# Designing a minibinder for cytosolic iron-sulfur assembly component 2A

The target is cytosolic iron-sulfur assembly component 2A.

Target sequence: MEHDRAIEVYDIIRTIRDPEKPNTLEELEVVTENCVEVQEIGEDEYLVIIRFTPTVPHCSLATLIGLCLRIKLQRCLPFRHKLEIYISEGTHSTEEDINKQINDKERVAAAMENPNLREIVEQCVTEPD

Starting binder sequence: PPFRLSEEELAEMEEIGPQYRDEIYREIEAMIREYPGASEKELRRLVRPIMAGFMFMKIINNQ

A model of the two together, with the target as the first chain:
Amino acid sequence: MEHDRAIEVYDIIRTIRDPEKPNTLEELEVVTENCVEVQEIGEDEYLVIIRFTPTVPHCSLATLIGLCLRIKLQRCLPFRHKLEIYISEGTHSTEEDINKQINDKERVAAAMENPNLREIVEQCVTEPD
Amino acid sequence: PPFRLSEEELAEMEEIGPQYRDEIYREIEAMIREYPGASEKELRRLVRPIMAGFMFMKIINNQ
């Protein structure tokens, strides 16, 4: 149900690597299990709400983490979803900017055509075997 | 010797655009302070995610 969906989302995002540090988001407590909420918003469609706490207050890193969250969930979640992302210590304008950025499907696709950006994101979201 | 951006890094900053230049330098300077024993190689690796984040902001904001 919705609690099981939240666990499923958390299991996907917890292994994302931080763009700066040699650790996963779970290890750095950037994400925790209780910071994920899933709500059914329609037939077989869910709203996924994620709250994260960056290790440093850098807008570039918060933005990258938001992109990594979207890309990994888009690849790995078995259900349709909309994503809302909040920064636990961020300002209101920063949170709105991140949500606008990750919900603009065409601009996210354009960003992933940039080879340096794609390389960073792939390093963060690719699971080690 | 103080850390300086490479020619490739400067070119990337130009592609990102002048509206982000001051903030890019501020984040790089903050990163250097956070890693006070880092080699030049380590600092260049840490510059990459900073530049990538600003490139994403430029692309998303069409700047």

All structures and binding outcomes here are computed predictions, not experimental measurements.

## Binder helices 2 and 3 and the loop between them

The binder's R48, in helix 3, forms a salt bridge with target E119 and rests against I120. What does R48K do?

Result: Predicted affinity is about the same, so the starting design remains the baseline, the design each variant builds on and is compared with. Lysine loses the salt bridge and only grazes target I120, suggesting that the bridge contributes little.

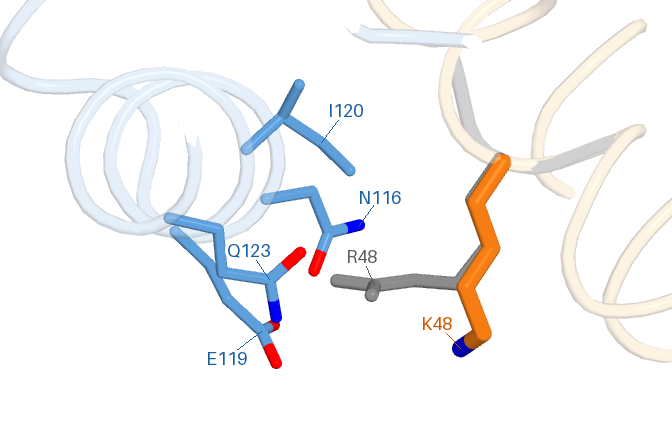
R48K near target N116, E119, I120 and Q123, with the old side chain gray, the new one orange and target residues blue. Dashes in these pictures mark polar contacts in a single prediction; the description keeps to bonds found in a majority of the models.

Binder A30 brushes target H58, while binder I60 lies against target Q101 and R107 and makes a backbone hydrogen bond to R107. How do A30Y and I60H fare together?

Result: The predicted effect is negative, and neither is kept. The tyrosine meets target V56 and H58 and the histidine adds a hydrogen bond to R107, but binder A52 loses target I120. Either mutation could be responsible.

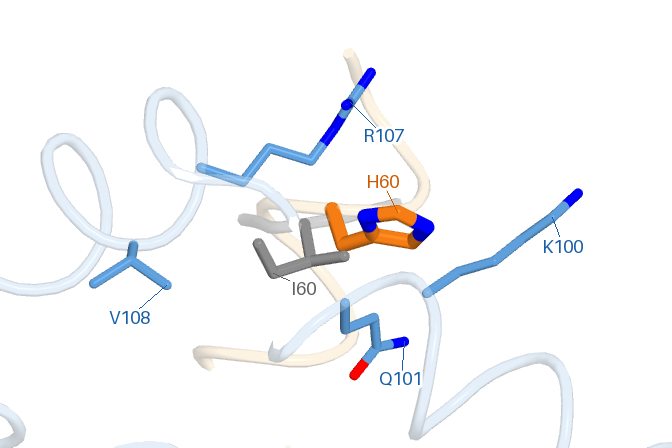
I60H with target K100, Q101, R107 and V108.

In helix 2, binder E34 sits close to another negative charge, target E20. Does E34L make a difference?

Result: Predicted affinity hardly moves, and the baseline stays. Leucine removes the like-charge pairing and touches target V56, while binder Y35 loses its packing against target E20. These changes may be minor, or may cancel.

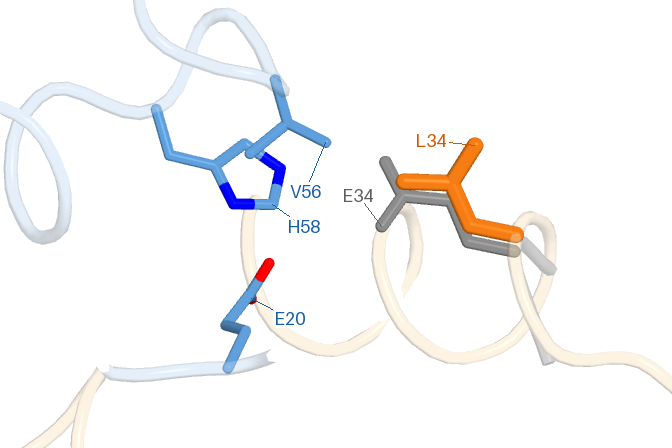
E34L with target E20, V56 and H58.

The binder's loop residue Y35 hydrogen-bonds to target E20 and K21, and its F56 nestles among target T63, L67, Q101, A111 and L117. What follows from Y35N with F56N?

Result: Predicted affinity falls, and the variant is dropped. Binder N35 has no stable contact, and N56 manages only contact with target L117 and a hydrogen bond to the T63 backbone. A small amide probably fills this largely nonpolar pocket poorly, though the pair does not isolate that effect.

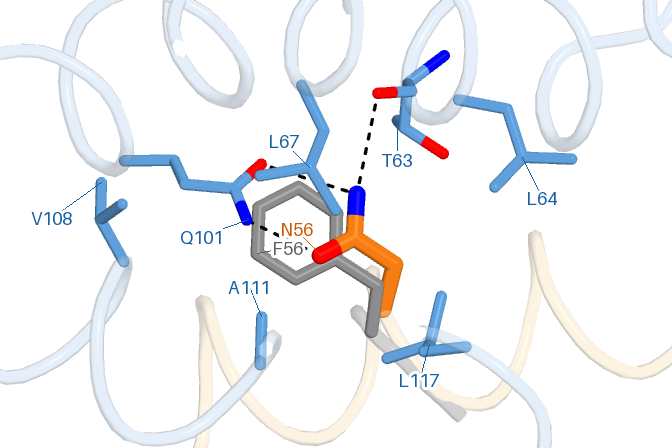
F56N among target T63, L67, Q101, A111 and L117.

Suppose R48F puts an aromatic ring where the binder's arginine meets target E119 and I120. What happens?

Result: The predicted effect is neutral, so arginine stays. The ring lies against target N116, E119 and I120, while binder A52 loses target L117. Again the salt bridge appears dispensable.

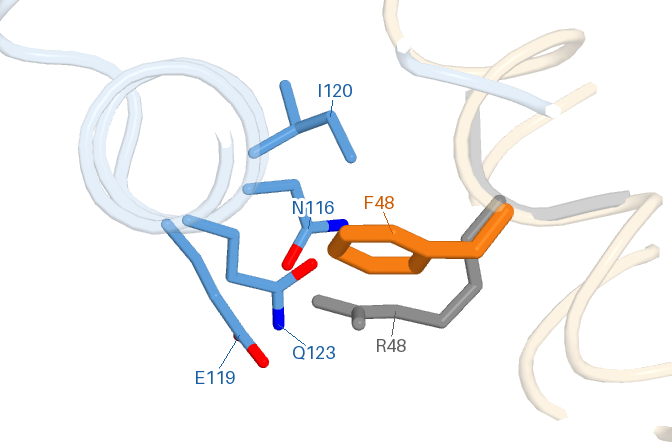
R48F with target N116, E119, I120 and Q123.

Binder E12, in helix 1, skims target N116. What if E12M is combined with Y35N, which replaces the tyrosine bonded to target E20 and K21?

Result: Predicted affinity holds level, and neither mutation is adopted. Methionine settles against target N116, the asparagine makes no lasting contact, and binder R45 gains a hydrogen bond to the target E20 backbone. Unless those gains mask a cost, the tyrosine is replaceable, which points toward F56N in the earlier pair.

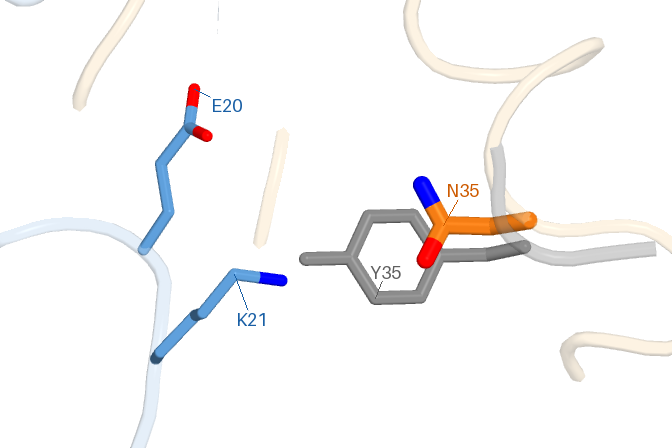
Y35N with target E20 and K21.

How does the design respond to I60Q alone, which swaps the nonpolar side chain beside target Q101 and R107 for a polar one?

Result: Predicted affinity decreases, so isoleucine stays. Glutamine keeps those contacts and adds a hydrogen bond to the target Q101 backbone, but binder F56 loses touch with Q101. The new bond may not repay the cost of taking an amide out of water.

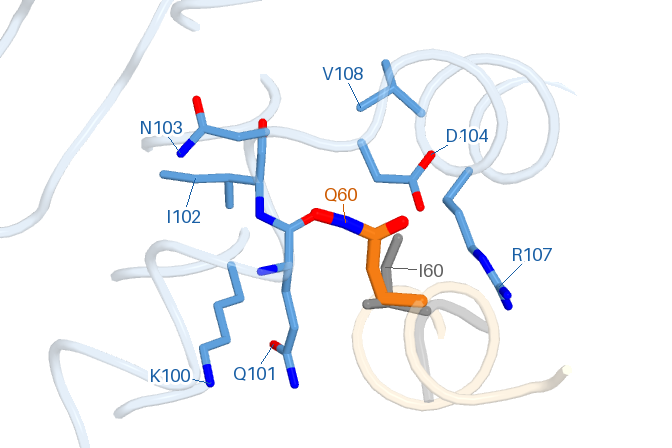
I60Q among target Q101, I102, D104, R107 and V108.

Binder M31, in helix 2, makes only glancing contact with target E20. What would you expect of M31Y?

Result: Predicted affinity falls sharply, and methionine is retained. Tyrosine is just as marginal a partner for target E20, yet binder E27 loses its hydrogen bond to the target C59 backbone and binder Y35 its packing against E20. The bulky ring may disturb how the helix sits.

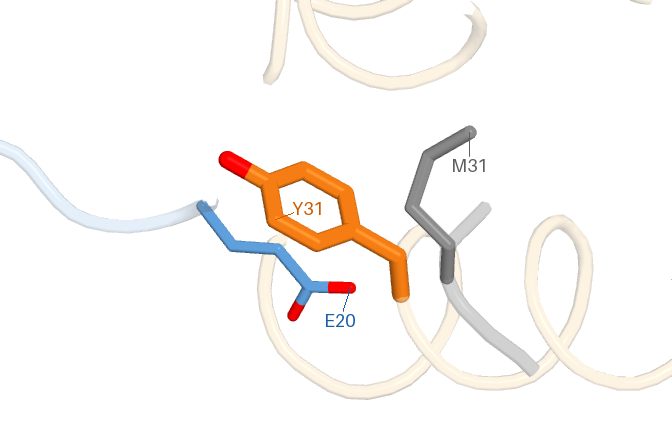
M31Y with target E20.

Binder E27 leans on target H58 and hydrogen-bonds to the backbone of C59 and S60 and to the S60 side chain. What comes of E27R together with I60K, at the site beside target Q101 and R107?

Result: The predicted effect is strongly negative, and both are discarded. Arginine keeps target H58 and forms a salt bridge with E20, but the glutamate's hydrogen bonds vanish. Lysine scarcely reaches target R107, whose like charge may repel it. Both sites could contribute to the loss.

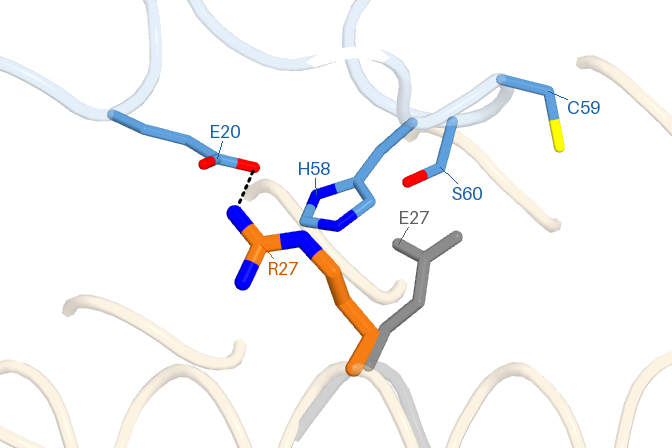
E27R with target E20, H58, C59 and S60.

## The nonpolar face of binder helix 3

Binder I59 rests on target A110 and A111. Does I59L, which only moves the side chain's branch point, matter?

Result: Predicted affinity rises, and I59L enters the baseline. Leucine touches target A111 and N114 instead. Its shape may suit this surface better, and leucine generally favors a helix more than isoleucine does.

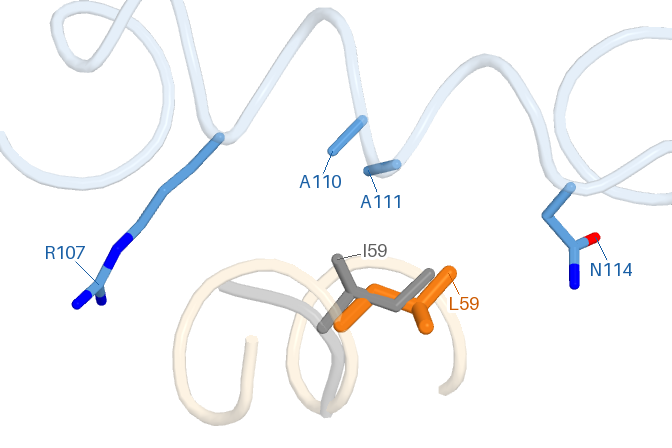
I59L with target R107, A110, A111 and N114.

In this baseline, binder P49 touches target P19, and binder I60 contacts target Q101, R107 and V108. Where do P49V and I60V take the design?

Result: The predicted effect is positive, and both join I59L in the baseline. Binder V49 keeps target P19, while V60 keeps target Q101 and R107 but loses V108 and the backbone hydrogen bond. Binder R45 now bonds to the target backbone at P19 and E20, and binder F56 reaches target I102, although some packing by binder Y35, R48 and A52 is lost. Replacing proline may regularize the helix, and a smaller residue at 60 may let it settle, but neither mutation can be credited alone.

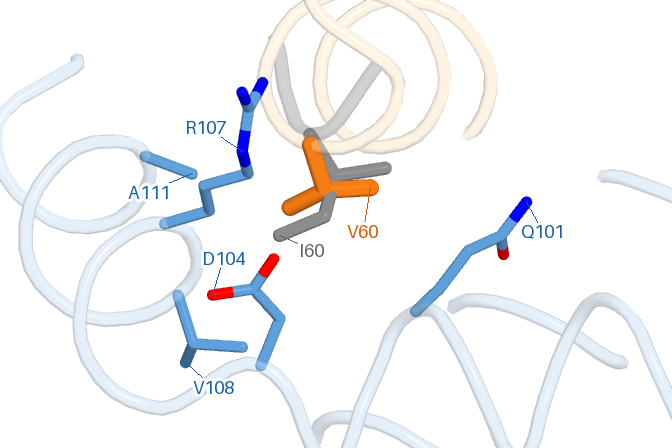
I60V with target Q101, D104, R107, V108 and A111.

With binder V60 now against target Q101 and R107, what is the effect of V60N?

Result: Predicted affinity decreases steeply, so valine stays. Asparagine touches the same residues and restores the backbone hydrogen bond to target R107, but binder F56 loses target Q101, as it does with glutamine. Nonpolar character seems to count for more here than hydrogen bonding.

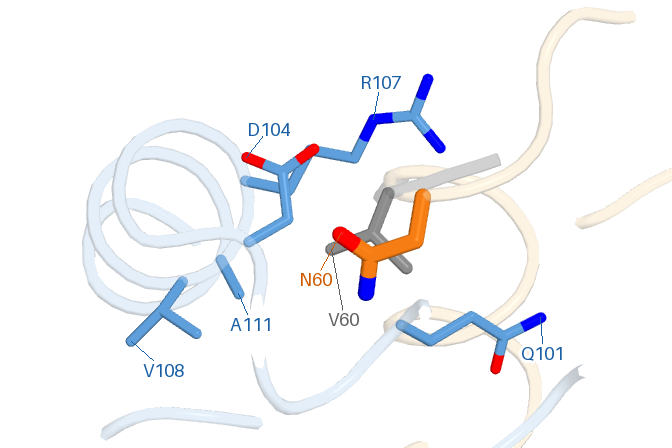
V60N with target Q101, D104, R107, V108 and A111.

Binder F56 is surrounded by target T63, L67, Q101, I102, V108, A111 and L117. What does adding a hydroxyl through F56Y do?

Result: Predicted affinity falls, and phenylalanine remains. Tyrosine loses target Q101, I102 and V108 while keeping the rest. The pocket probably has no comfortable place for a polar group, which would also fit the asparagine variant.

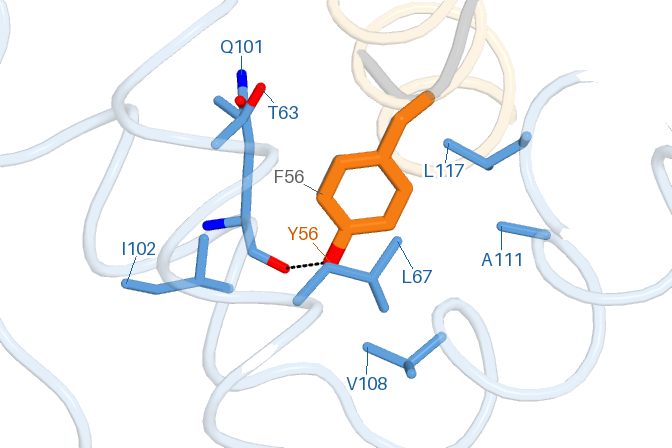
F56Y among target T63, L67, Q101, I102, V108, A111 and L117.

## Around target H58 and along the rim

Binder G53 lightly touches target S60, T63 and L64, and binder E27 hydrogen-bonds to target C59 and S60. How does a variant with E27Q and G53Y compare?

Result: The predicted effect is large and negative, leaving the baseline unchanged. Glutamine keeps only the bond to the target S60 side chain. Tyrosine lies on target C59, S60 and T63, while binder F54 and M57 lose their contacts there. Lost backbone bonds, crowding by the ring, or both may be the cause.

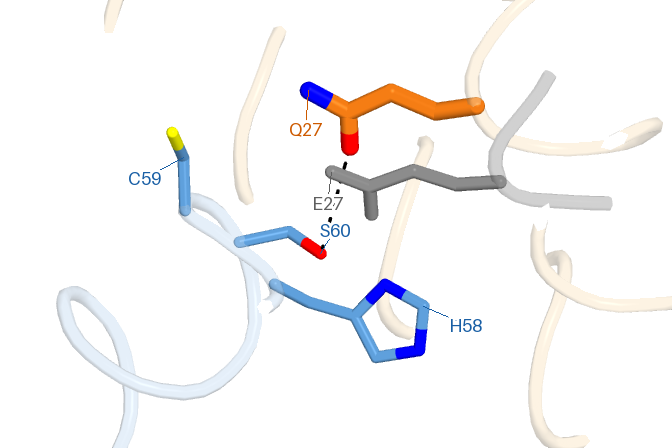
E27Q with target H58, C59 and S60.

Binder E34 touches target V56 and remains near E20, while binder R45 bonds to the target backbone at P19 and E20. What about E34H with R45M?

Result: Predicted affinity falls a long way, and neither is kept. Histidine retains target V56, but methionine finds no steady partner, and binder A52 and F56 lose target L117 and Q101, respectively. Since E34L is neutral in the starting design, losing the arginine's bonds is a plausible cause, though histidine may carry its own cost.

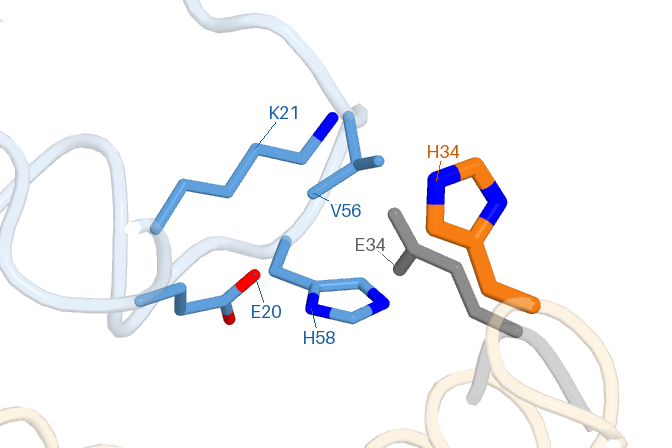
E34H with target E20, K21, V56 and H58.

In the binder's C-terminal tail, N62 rests against target R107. Does lengthening the side chain with N62Q change anything?

Result: Predicted affinity is essentially unchanged, and asparagine stays. Glutamine only brushes target R107, so this contact probably adds little.

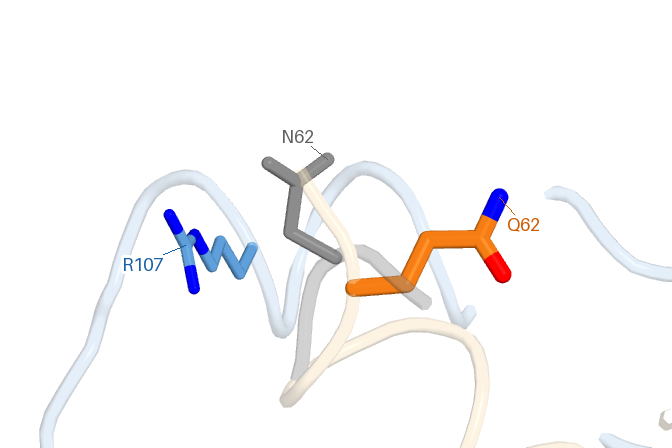
N62Q with target R107.

Binder R48 still pairs with target E119. How does R48L fare?

Result: The predicted effect is neutral, and the baseline stands. Leucine makes no persistent target contact. Together with the lysine and phenylalanine variants, this suggests that the interface depends little on this side chain.

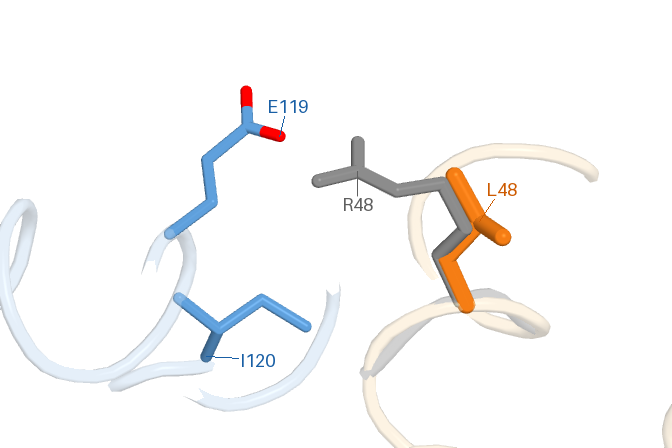
R48L with target E119 and I120.

What happens when E27L alone replaces the binder glutamate that touches target H58 and bonds to C59 and S60?

Result: Predicted affinity decreases greatly, so glutamate is retained. Leucine still meets target H58, but its side chain cannot hydrogen-bond. This single mutation suggests that the glutamate's value lies in its polar bonds, as a carboxylate is well suited to backbone NH groups and a serine hydroxyl.

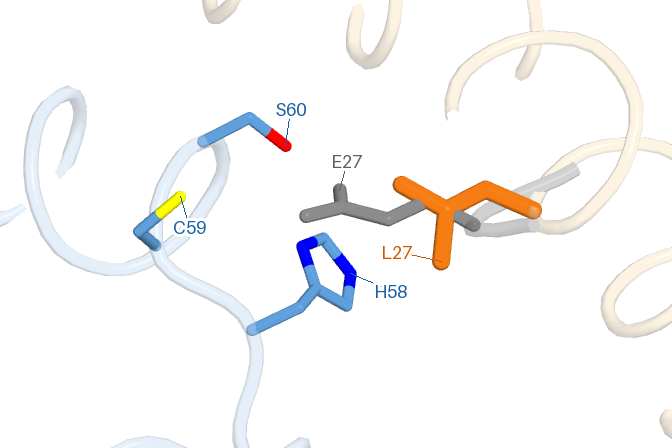
E27L with target H58, C59 and S60.

Binder E42 just reaches target E20. What does E42D do alongside E27G, at the site facing target H58, C59 and S60?

Result: The predicted effect is strongly negative, and the variant is set aside. Neither new residue holds a target contact, and binder F56 loses target Q101 and I102. The loss fits the other variants at position 27, although E42D may share in it.

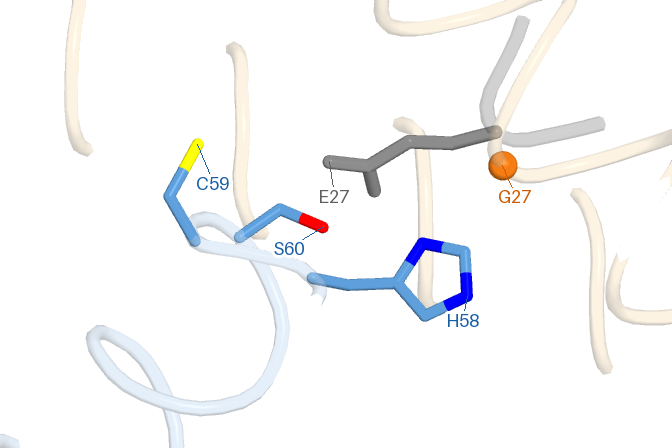
E27G with target H58, C59 and S60.

## The whole interface

The best design carries P49V, I59L and I60V. Its predicted affinity is higher than the starting design's, and its interface is modelled with confidence.

Final binder sequence: PPFRLSEEELAEMEEIGPQYRDEIYREIEAMIREYPGASEKELRRLVRVIMAGFMFMKLVNNQ

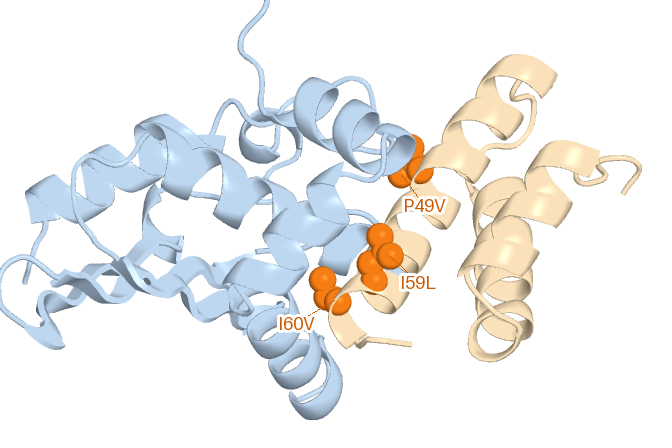
The final complex, with the target pale blue, the binder pale orange and the side chains changed by P49V, I59L and I60V as orange spheres.

The predictions favor a binder with a polar anchor and a nonpolar one. Glutamate at 27 hydrogen-bonds to target C59 and S60, and phenylalanine at 56 fills the pocket lined by target L67, I102, V108, A111 and L117. Near that pocket, they favor leucine at 59 and a branched nonpolar residue, valine or isoleucine, at 60. Valine at 49 and arginine at 45 appear to suit the target's P19 and E20 loop, though that evidence comes from paired mutations.

The predictions disfavor replacing the binder's E27, placing polar side chains at 56 or 60, and putting tyrosine at 31 or, less certainly, at 53. Binder positions 48 and 62 tolerate the substitutions tried, as 34 tolerates leucine. An added hydrogen bond or salt bridge does not by itself raise predicted affinity, so the favored course is to preserve both anchors and refine the nonpolar fit along helix 3.